Biochemist: What surface does the binder cover on DinB, the damage-inducible protein from Bacteroidota?

Structural biologist: A patch of helices, neighboring strands and loops, though our sequence may be just one domain of the protein. Every structure and binding effect we discuss is computed, not measured.

Biochemist: The target reads: MALGISMAAELKHEASNTRKILSRIPGEHFEWRPHEKSMAAGRLASHIAELTQWAGLIINMPEFDFAKTPLNRCKAADTKELLDFFEQNLEQAIATLQAATDEVLNENWILRRGEIVVVNLPKKVALRSMLMNHIIHHRGQLSVYLRLLNIPVPGMYGPSADEK

The starting minibinder, 82 residues long, reads: DDDDDDDDDDDDDDAELLRQLRAVLDVIKELFEENGGHLNEDDRDFLSWVIDIFFQQFLSHGGSSLSEAVARELASIIALVF

Predicted structure:
């Protein structure tokens, strides 16, 4: 099985869990944070929704210069806008992964800031770190936010105390 | 025989690794200056990700042969960000 098809299937499967947890944060809690040094709940949820953009930025481009090109930020004011942003970028990410050949995914990708190259590694490695693993990491953080807000935590890889 | 040529390549690899570490330090300094001596949460998360990728590259590349200069620059990056 081509790696792009395998990663697309993985992302689609994980998206069902990601969608569940993003749906739980209501807009009135978007400014809440567990600590002054932590992301606000809405910012963290929006950050998760933004991560699927990296599929196209890695696969379709030889480089990304974060001095020149800002990431398209999720400016959702409520849960519906958040999920709409997530679903649009998810659809594009899945299609991009499905179309990617192993030859493309073995090509190097450059992350730079102006003239300074900070990362030069195969696209498949960047996708694993920046997209796949990154979503899981922040999703784990968001589940703790839900618990602290007394919002029921969804079952993901098994039941939770709130979902048998 | 050809192992000696590989040893010479190790010295060139250390110089390149050192240049890359200094590039990462320069980016961190620029982001600090742009944010008035503070990192916003998006930049901190992004930098943590960049530093993690960079460490994975170094661990794979540098193995048991990291030079003292490379190790010192790594320590500087860790102290500055974490």
């Amino acid at each position: 099985m081509a790696l792009g098809i395998s990663m697309a299937a993985e992302l689609k499967h994980e998206a069902s869990n990601t969608r569940k947890i993003l749906s739980r944060i209501p807009g009135e809690h978007f400014e809440w944070r567990p600590h002054e040094k932590s992301m606000a709940a809405g910012r963290l949820a929006s950050h998760i929704a933004e991560l699927t953009q990296w599929a196209g930025l890695i696969i379709n481009m030889p480089e990304f210069d974060f001095a020149k090109t800002p990431l398209n930020r999720c400016k959702a004011a409520d849960t519906k806008e958040l999920l709409d942003f997530f679903e649009q970028n998810l659809e594009q990410a899945i299609a991009t992964l499905q179309a990617a050949t192993d030859e493309v995914l073995n090509e190097n990708w450059i992350l730079r800031r102006g003239e300074i190259v900070v990362v030069n590694l195969p696209k498949k490695v960047a996708l694993r770190s920046m997209l796949m693993n990154h979503i899981i990491h922040h999703r784990g953080q968001l589940s703790v936010y839900l618990r602290l807000l007394n919002i029921p935590v969804p079952g993901m890889y098994g039941p939770s105390a709130d979902e048998k | 025989d050809d192992d000696d040529d590989d040893d010479d390549d190790d010295d060139d690899d250390d110089a390149e690794l050192l240049r890359q570490l200094r590039a990462v330090l320069d980016v961190i300094k620029e982001l600090f200056e742009e944010n008035g001596g503070h990192l916003n949460e998006d930049d901190r998360d992004f930098l943590s990700w960049v530093i993690d990728i960079f460490f994975q590259q170094f661990l794979s590349h540098g193995g048991s042969s990291l030079s003292e200069a490379v190790a010192r620059e790594l320590a500087s990056i860790i102290a500055l960000v974490f």

Each round alters the best design so far, the parent. What comes of the binder swaps A23→R + D45→E?

Structural biologist: The calculation disfavors them. One lengthens a side chain and adds positive charge in the first helix, and the other extends an acid in the second. Neither parent nor variant docks reliably, so contacts cannot explain the result.

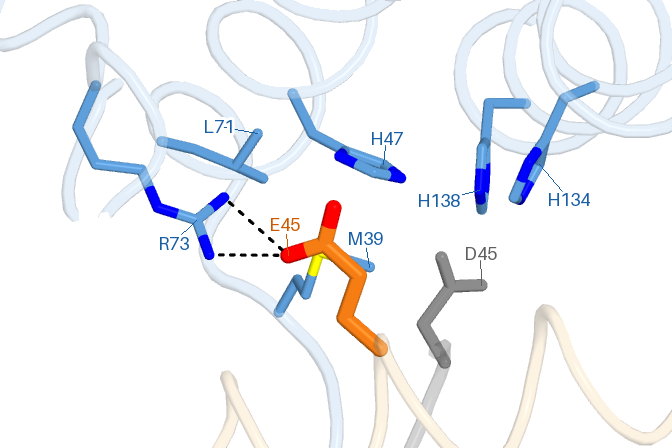
D45→E near target M39, H47, H134 and H138, with the old side chain gray, the new one orange and target residues blue, as in every close-up. In every panel, a dashed line is a polar contact in that particular model; a bond that most other predictions lack is treated as absent in the text.

Biochemist: And L31→A + E41→R?

Structural biologist: Predicted binding is weaker. These trim a hydrophobic side chain in the first helix and reverse a charge in the second, but the placement remains too uncertain to say which matters.

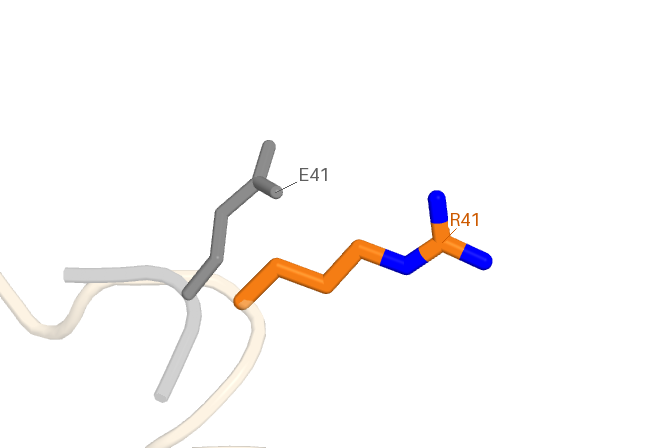
E41→R, with the old binder laid onto the new pose and no target residue near enough to draw.

Biochemist: What about E34→N + F46→W?

Structural biologist: That design is less likely to bind, by the model. The first helix loses a charge and the second gains a larger ring, again without a trustworthy interface to interpret. The starting design remains the parent.

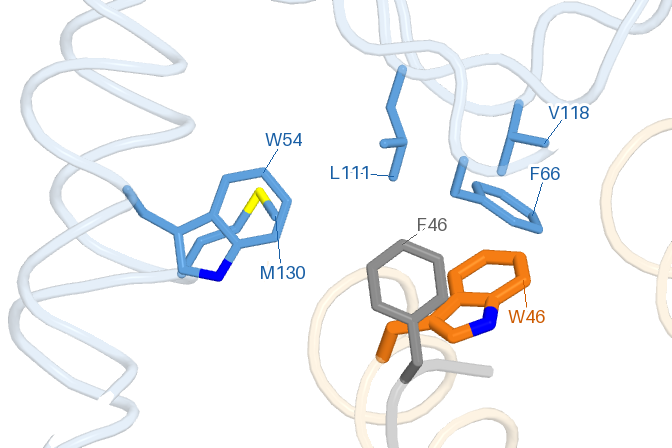
F46→W among target W54, F66, L111 and M130.

Biochemist: How does E41→L + I53→M fare?

Structural biologist: Predicted binding is far stronger, and this becomes the parent. The binder now has a well-defined position. In its second helix, L41 lies against target K37 and M39, while M53 nestles among target V119, L121, A126, S129 and M130. Leucine may suit the nonpolar parts of those loop residues, and flexible methionine may fit the largely hydrophobic hollow better than branched isoleucine. Neither swap can be credited alone.

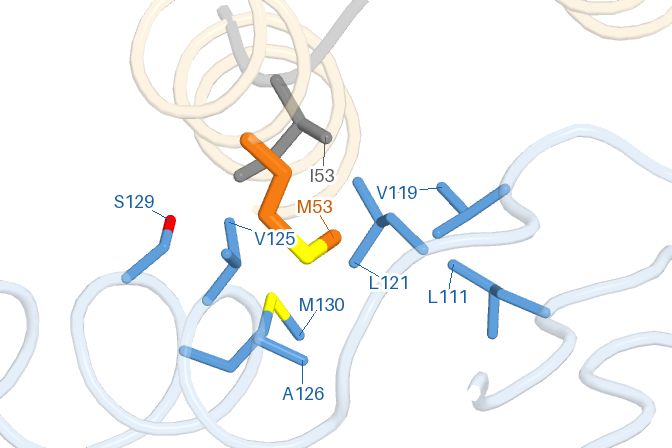
I53→M beside target V119, L121, A126, S129 and M130.

Biochemist: From there, Q20→I + D45→E?

Structural biologist: Strongly disfavored by the calculation, with no dependable docking left. Binder Q20 only grazes target V118 and N120 in the parent, but D45 hydrogen-bonds to target H47, H134 and H138. Glutamate keeps the charge yet may reach too far for those histidines, although the isoleucine could also contribute.

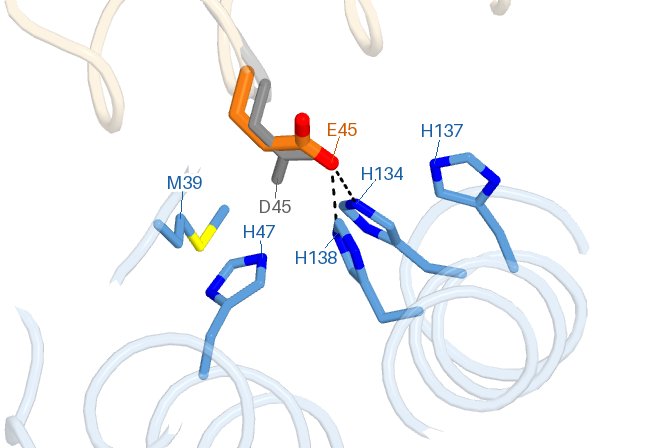
D45→E at target H47, H134 and H138.

Biochemist: What does V50→F do?

Structural biologist: It weakens predicted binding. In the binder's second helix, valine lightly brushes target L111 and V119, whereas phenylalanine presses against both and V118. The extra contact brings no benefit, perhaps because the ring crowds the space between helix and strands.

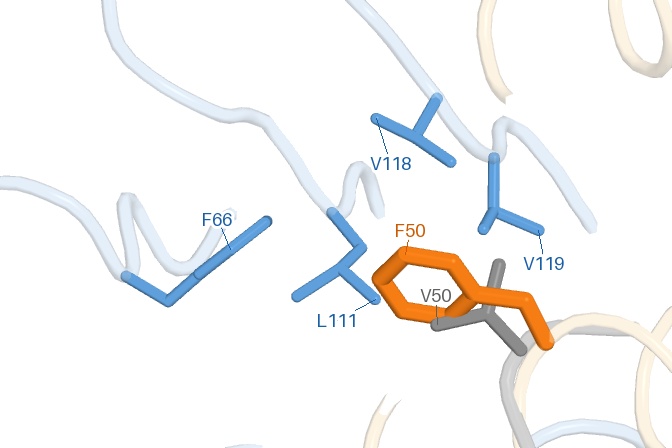
V50→F near target L111, V118 and V119.

Biochemist: And D26→N + F54→D?

Structural biologist: The model makes binding much less likely and cannot place the variant reliably. In the parent, binder D26 skims target I116, and F54 skims target V118. Putting a charge beside that hydrophobic strand is plausibly costly, but the swaps are not separated.

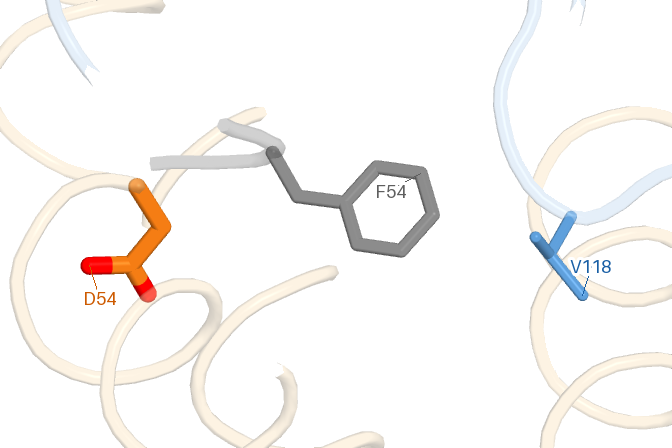
F54→D near target V118, with the variant laid onto the earlier design's pose.

Biochemist: How about D45→Q + M53→Y?

Structural biologist: Predicted binding is far weaker, and the docking becomes uncertain. Glutamine replaces the short acid at the target's histidines with a longer, neutral group, while tyrosine brings a rigid ring to methionine's hollow. Either could spoil the fit.

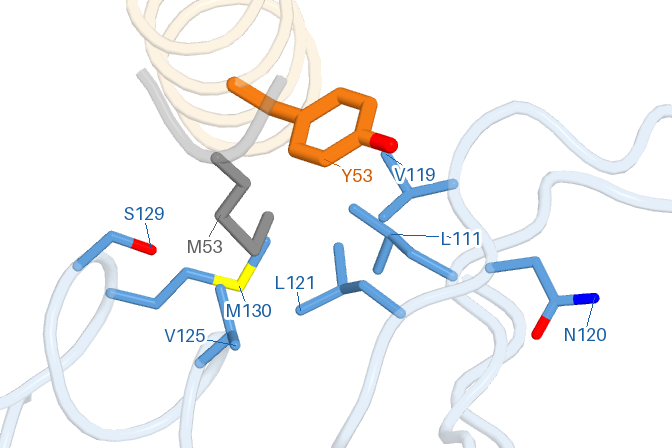
M53→Y among target V119, L121, S129 and M130.

Biochemist: What happens with E34→G + D42→R?

Structural biologist: The calculation heavily disfavors it, leaving no convincing arrangement. In the parent, binder E34 forms a salt bridge with target R113, and D42 with target R43. Glycine removes the first acid and may loosen the helix, while arginine at 42 would likely repel R43.

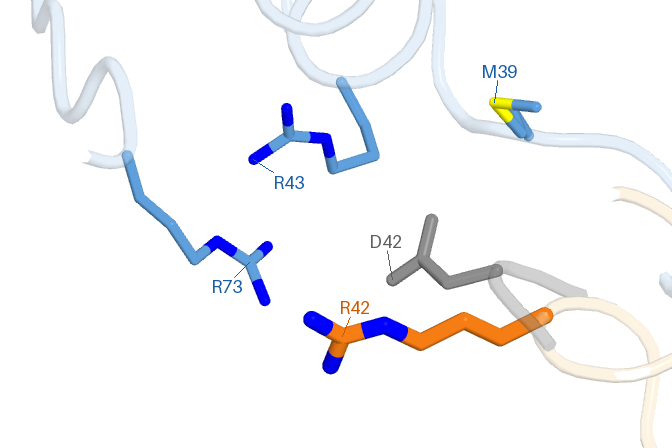
D42→R near target R43 and R73.

Biochemist: And E30→V + L31→I, in the first helix?

Structural biologist: Less likely to bind, by the model. Binder E30's salt bridge to target R113 gives way to a faint valine contact. Leucine at 31 only grazes R113, and isoleucine just adds a light touch on target F66. Elsewhere, binder D45 gains contact with target M39, and binder W49 with target M130, but I suspect the lost polar pairing outweighs that.

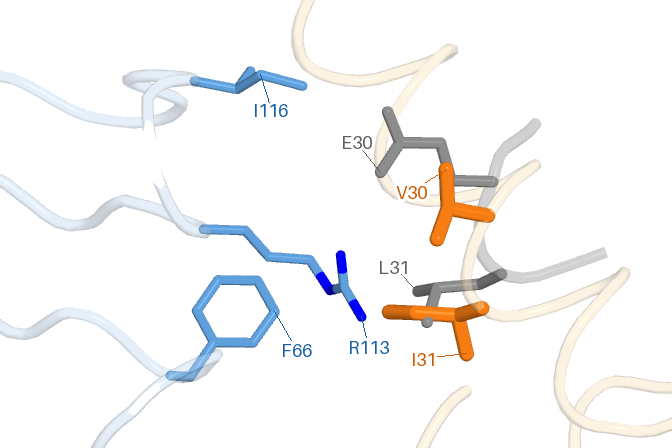
E30→V + L31→I near target F66, R113 and I116.

Biochemist: What does Q57→Y give?

Structural biologist: Stronger predicted binding, so it joins the parent. From the second helix, glutamine scarcely reaches target L121, P122 and V125, whereas tyrosine rests against them. A broad ring seems well matched to that nonpolar patch. Binder R19 and Q20 also gain hydrogen bonds to the target backbone at V117 and N120, respectively, and Q20 meets target V119, though binder L41 loses target M39.

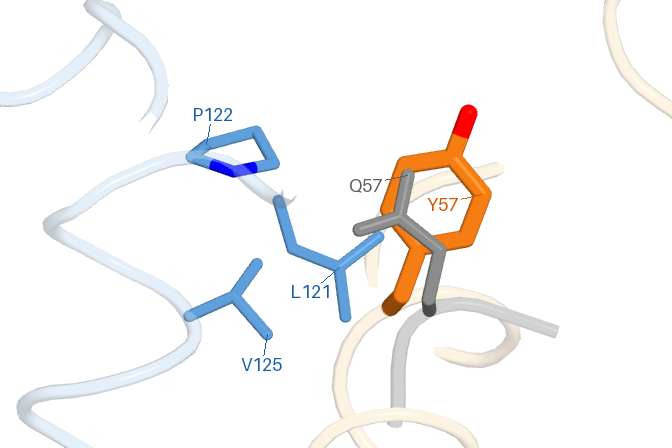
Q57→Y beside target L121, P122 and V125.

Biochemist: On that parent, V27→M + E34→L?

Structural biologist: Binding becomes much less likely in the model, with no settled placement. Binder V27 sits among target F66, R113, I116 and V118, where methionine may be too long. Leucine at 34 also cannot form the salt bridge to R113.

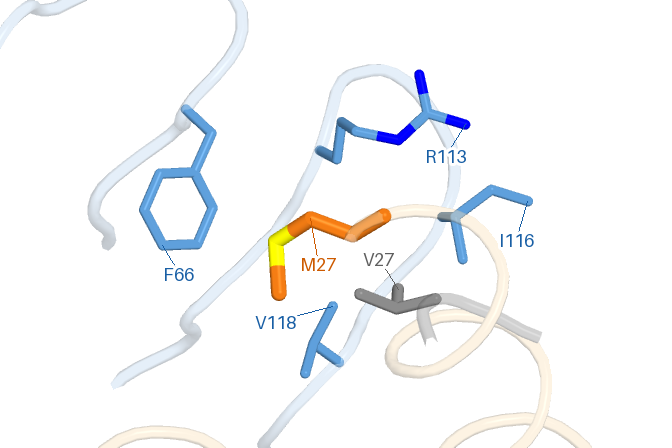
V27→M among target F66, R113, I116 and V118.

Biochemist: What about A23→K + F54→Y?

Structural biologist: Sharply disfavored by the calculation, and the interface is no longer reliable. The parent's A23 rests on target V118, and its F54 on target V119 and L121. Lysine adds bulk and charge, and tyrosine a hydroxyl, so either might sit poorly against these hydrophobic strand residues.

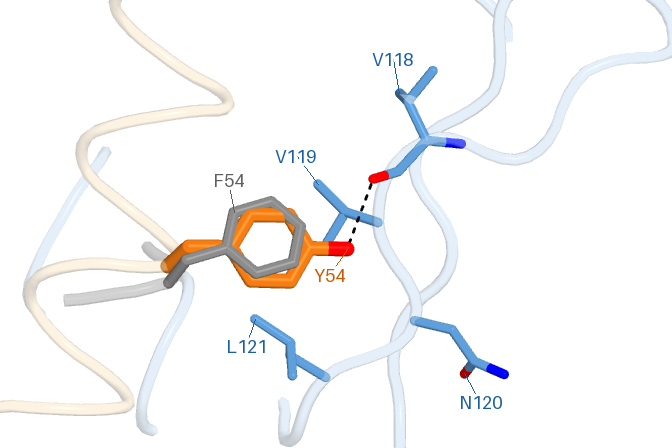
F54→Y near target V119 and L121.

Biochemist: And Q20→D + E34→V?

Structural biologist: Predicted binding is much weaker, without a credible docking. Binder Q20 lies along target V119 and N120, hydrogen-bonding to the latter's backbone. Aspartate is shorter and lacks the side-chain donor, while valine at 34 gives up the acid facing target R113. Both losses could matter.

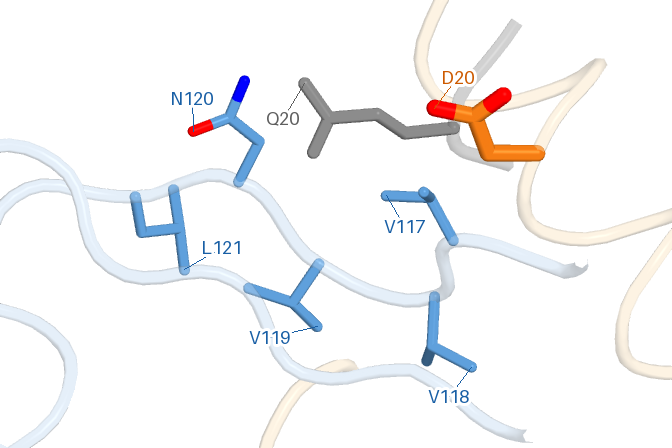
Q20→D near target V119 and N120.

Biochemist: How does V50→L compare?

Structural biologist: The calculation disfavors it. Valine lightly touches target L111, V119 and M130, and leucine leans firmly on L111. Binder L41 and D45 gain contact with target M39 and H47, but binder V27, W49 and D52 lose target I116, M130 and S129, respectively. As with phenylalanine, added bulk may disturb how the helix sits.

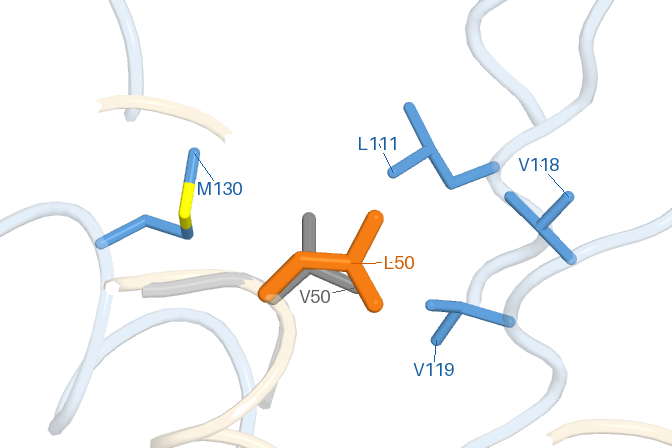
V50→L near target L111, V119 and M130.

Biochemist: What comes of A23→G + F32→K, in the first helix?

Structural biologist: It is more likely to bind, by the model, and both swaps are kept. Alanine's contact with target V118 becomes glycine's light brush along I116, V117 and V118. Binder D26 gains contact with target I116, and D45 with target H47, while R19 loses its backbone hydrogen bond. Glycine may let the helix approach the strand more closely. Position 32 makes no steady target contact either way, so contacts cannot explain any share it has.

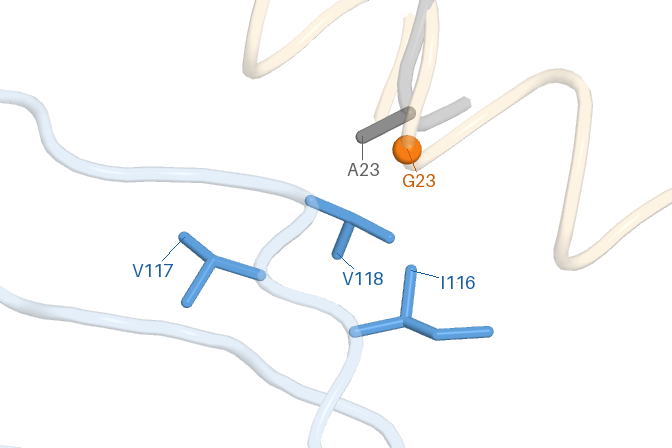
A23→G beside target I116, V117 and V118.

Biochemist: And E30→Q?

Structural biologist: Predicted binding is essentially unchanged, so the parent keeps E30. Its salt bridge to target R113 becomes a hydrogen bond, and binder L31 gains contact with that arginine. Set beside the valine variant, this suggests a polar partner matters more here than charge.

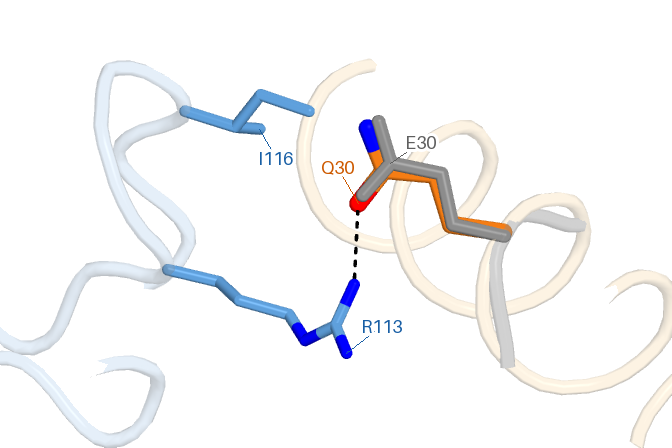
E30→Q near target R113 and I116.

Biochemist: Which design is best overall?

Structural biologist: The one carrying A23→G + F32→K + E41→L + I53→M + Q57→Y, with far stronger predicted binding than the start and a confidently modelled interface: DDDDDDDDDDDDDDAELLRQLRGVLDVIKELKEENGGHLNLDDRDFLSWVIDMFFQYFLSHGGSSLSEAVARELASIIALVF

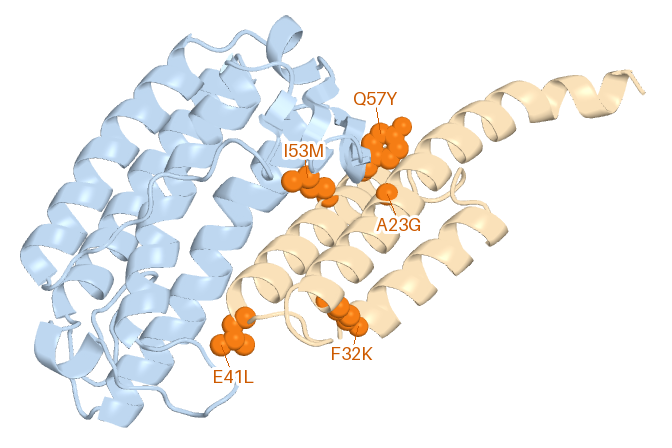
The whole final complex, with the target pale blue, the binder pale orange and side chains that differ from the start as orange spheres.

Biochemist: So what does this target want from a binder?

Structural biologist: The predictions favor a second helix with a hydrophobic face: F46 against target W54, F66, L111 and M130, flexible M53 in its hollow, F54 on target L121, and aromatic Y57 over target L121, P122 and V125. Binder W49 lies along the target helix from S129 to H137, hydrogen-bonding to H134, and L41 covers target K37 and S38.

They also favor a short acid at 45 for the target's histidines, and acids at 42 for target R43 and R73 and at 34 for target R113. In the first helix, they favor glutamate or glutamine at 30, Q20 reaching the target backbone, and compact G23 and V27 against the strands.

Avoid enlarging V50, since both larger residues weaken predicted binding. Long basic residues at 23, lengthening 27 or 45, a rigid ring at 53, polar groups at 54 and losing the acids at 34 or 42 also look unfavorable, though that evidence comes only from paired swaps.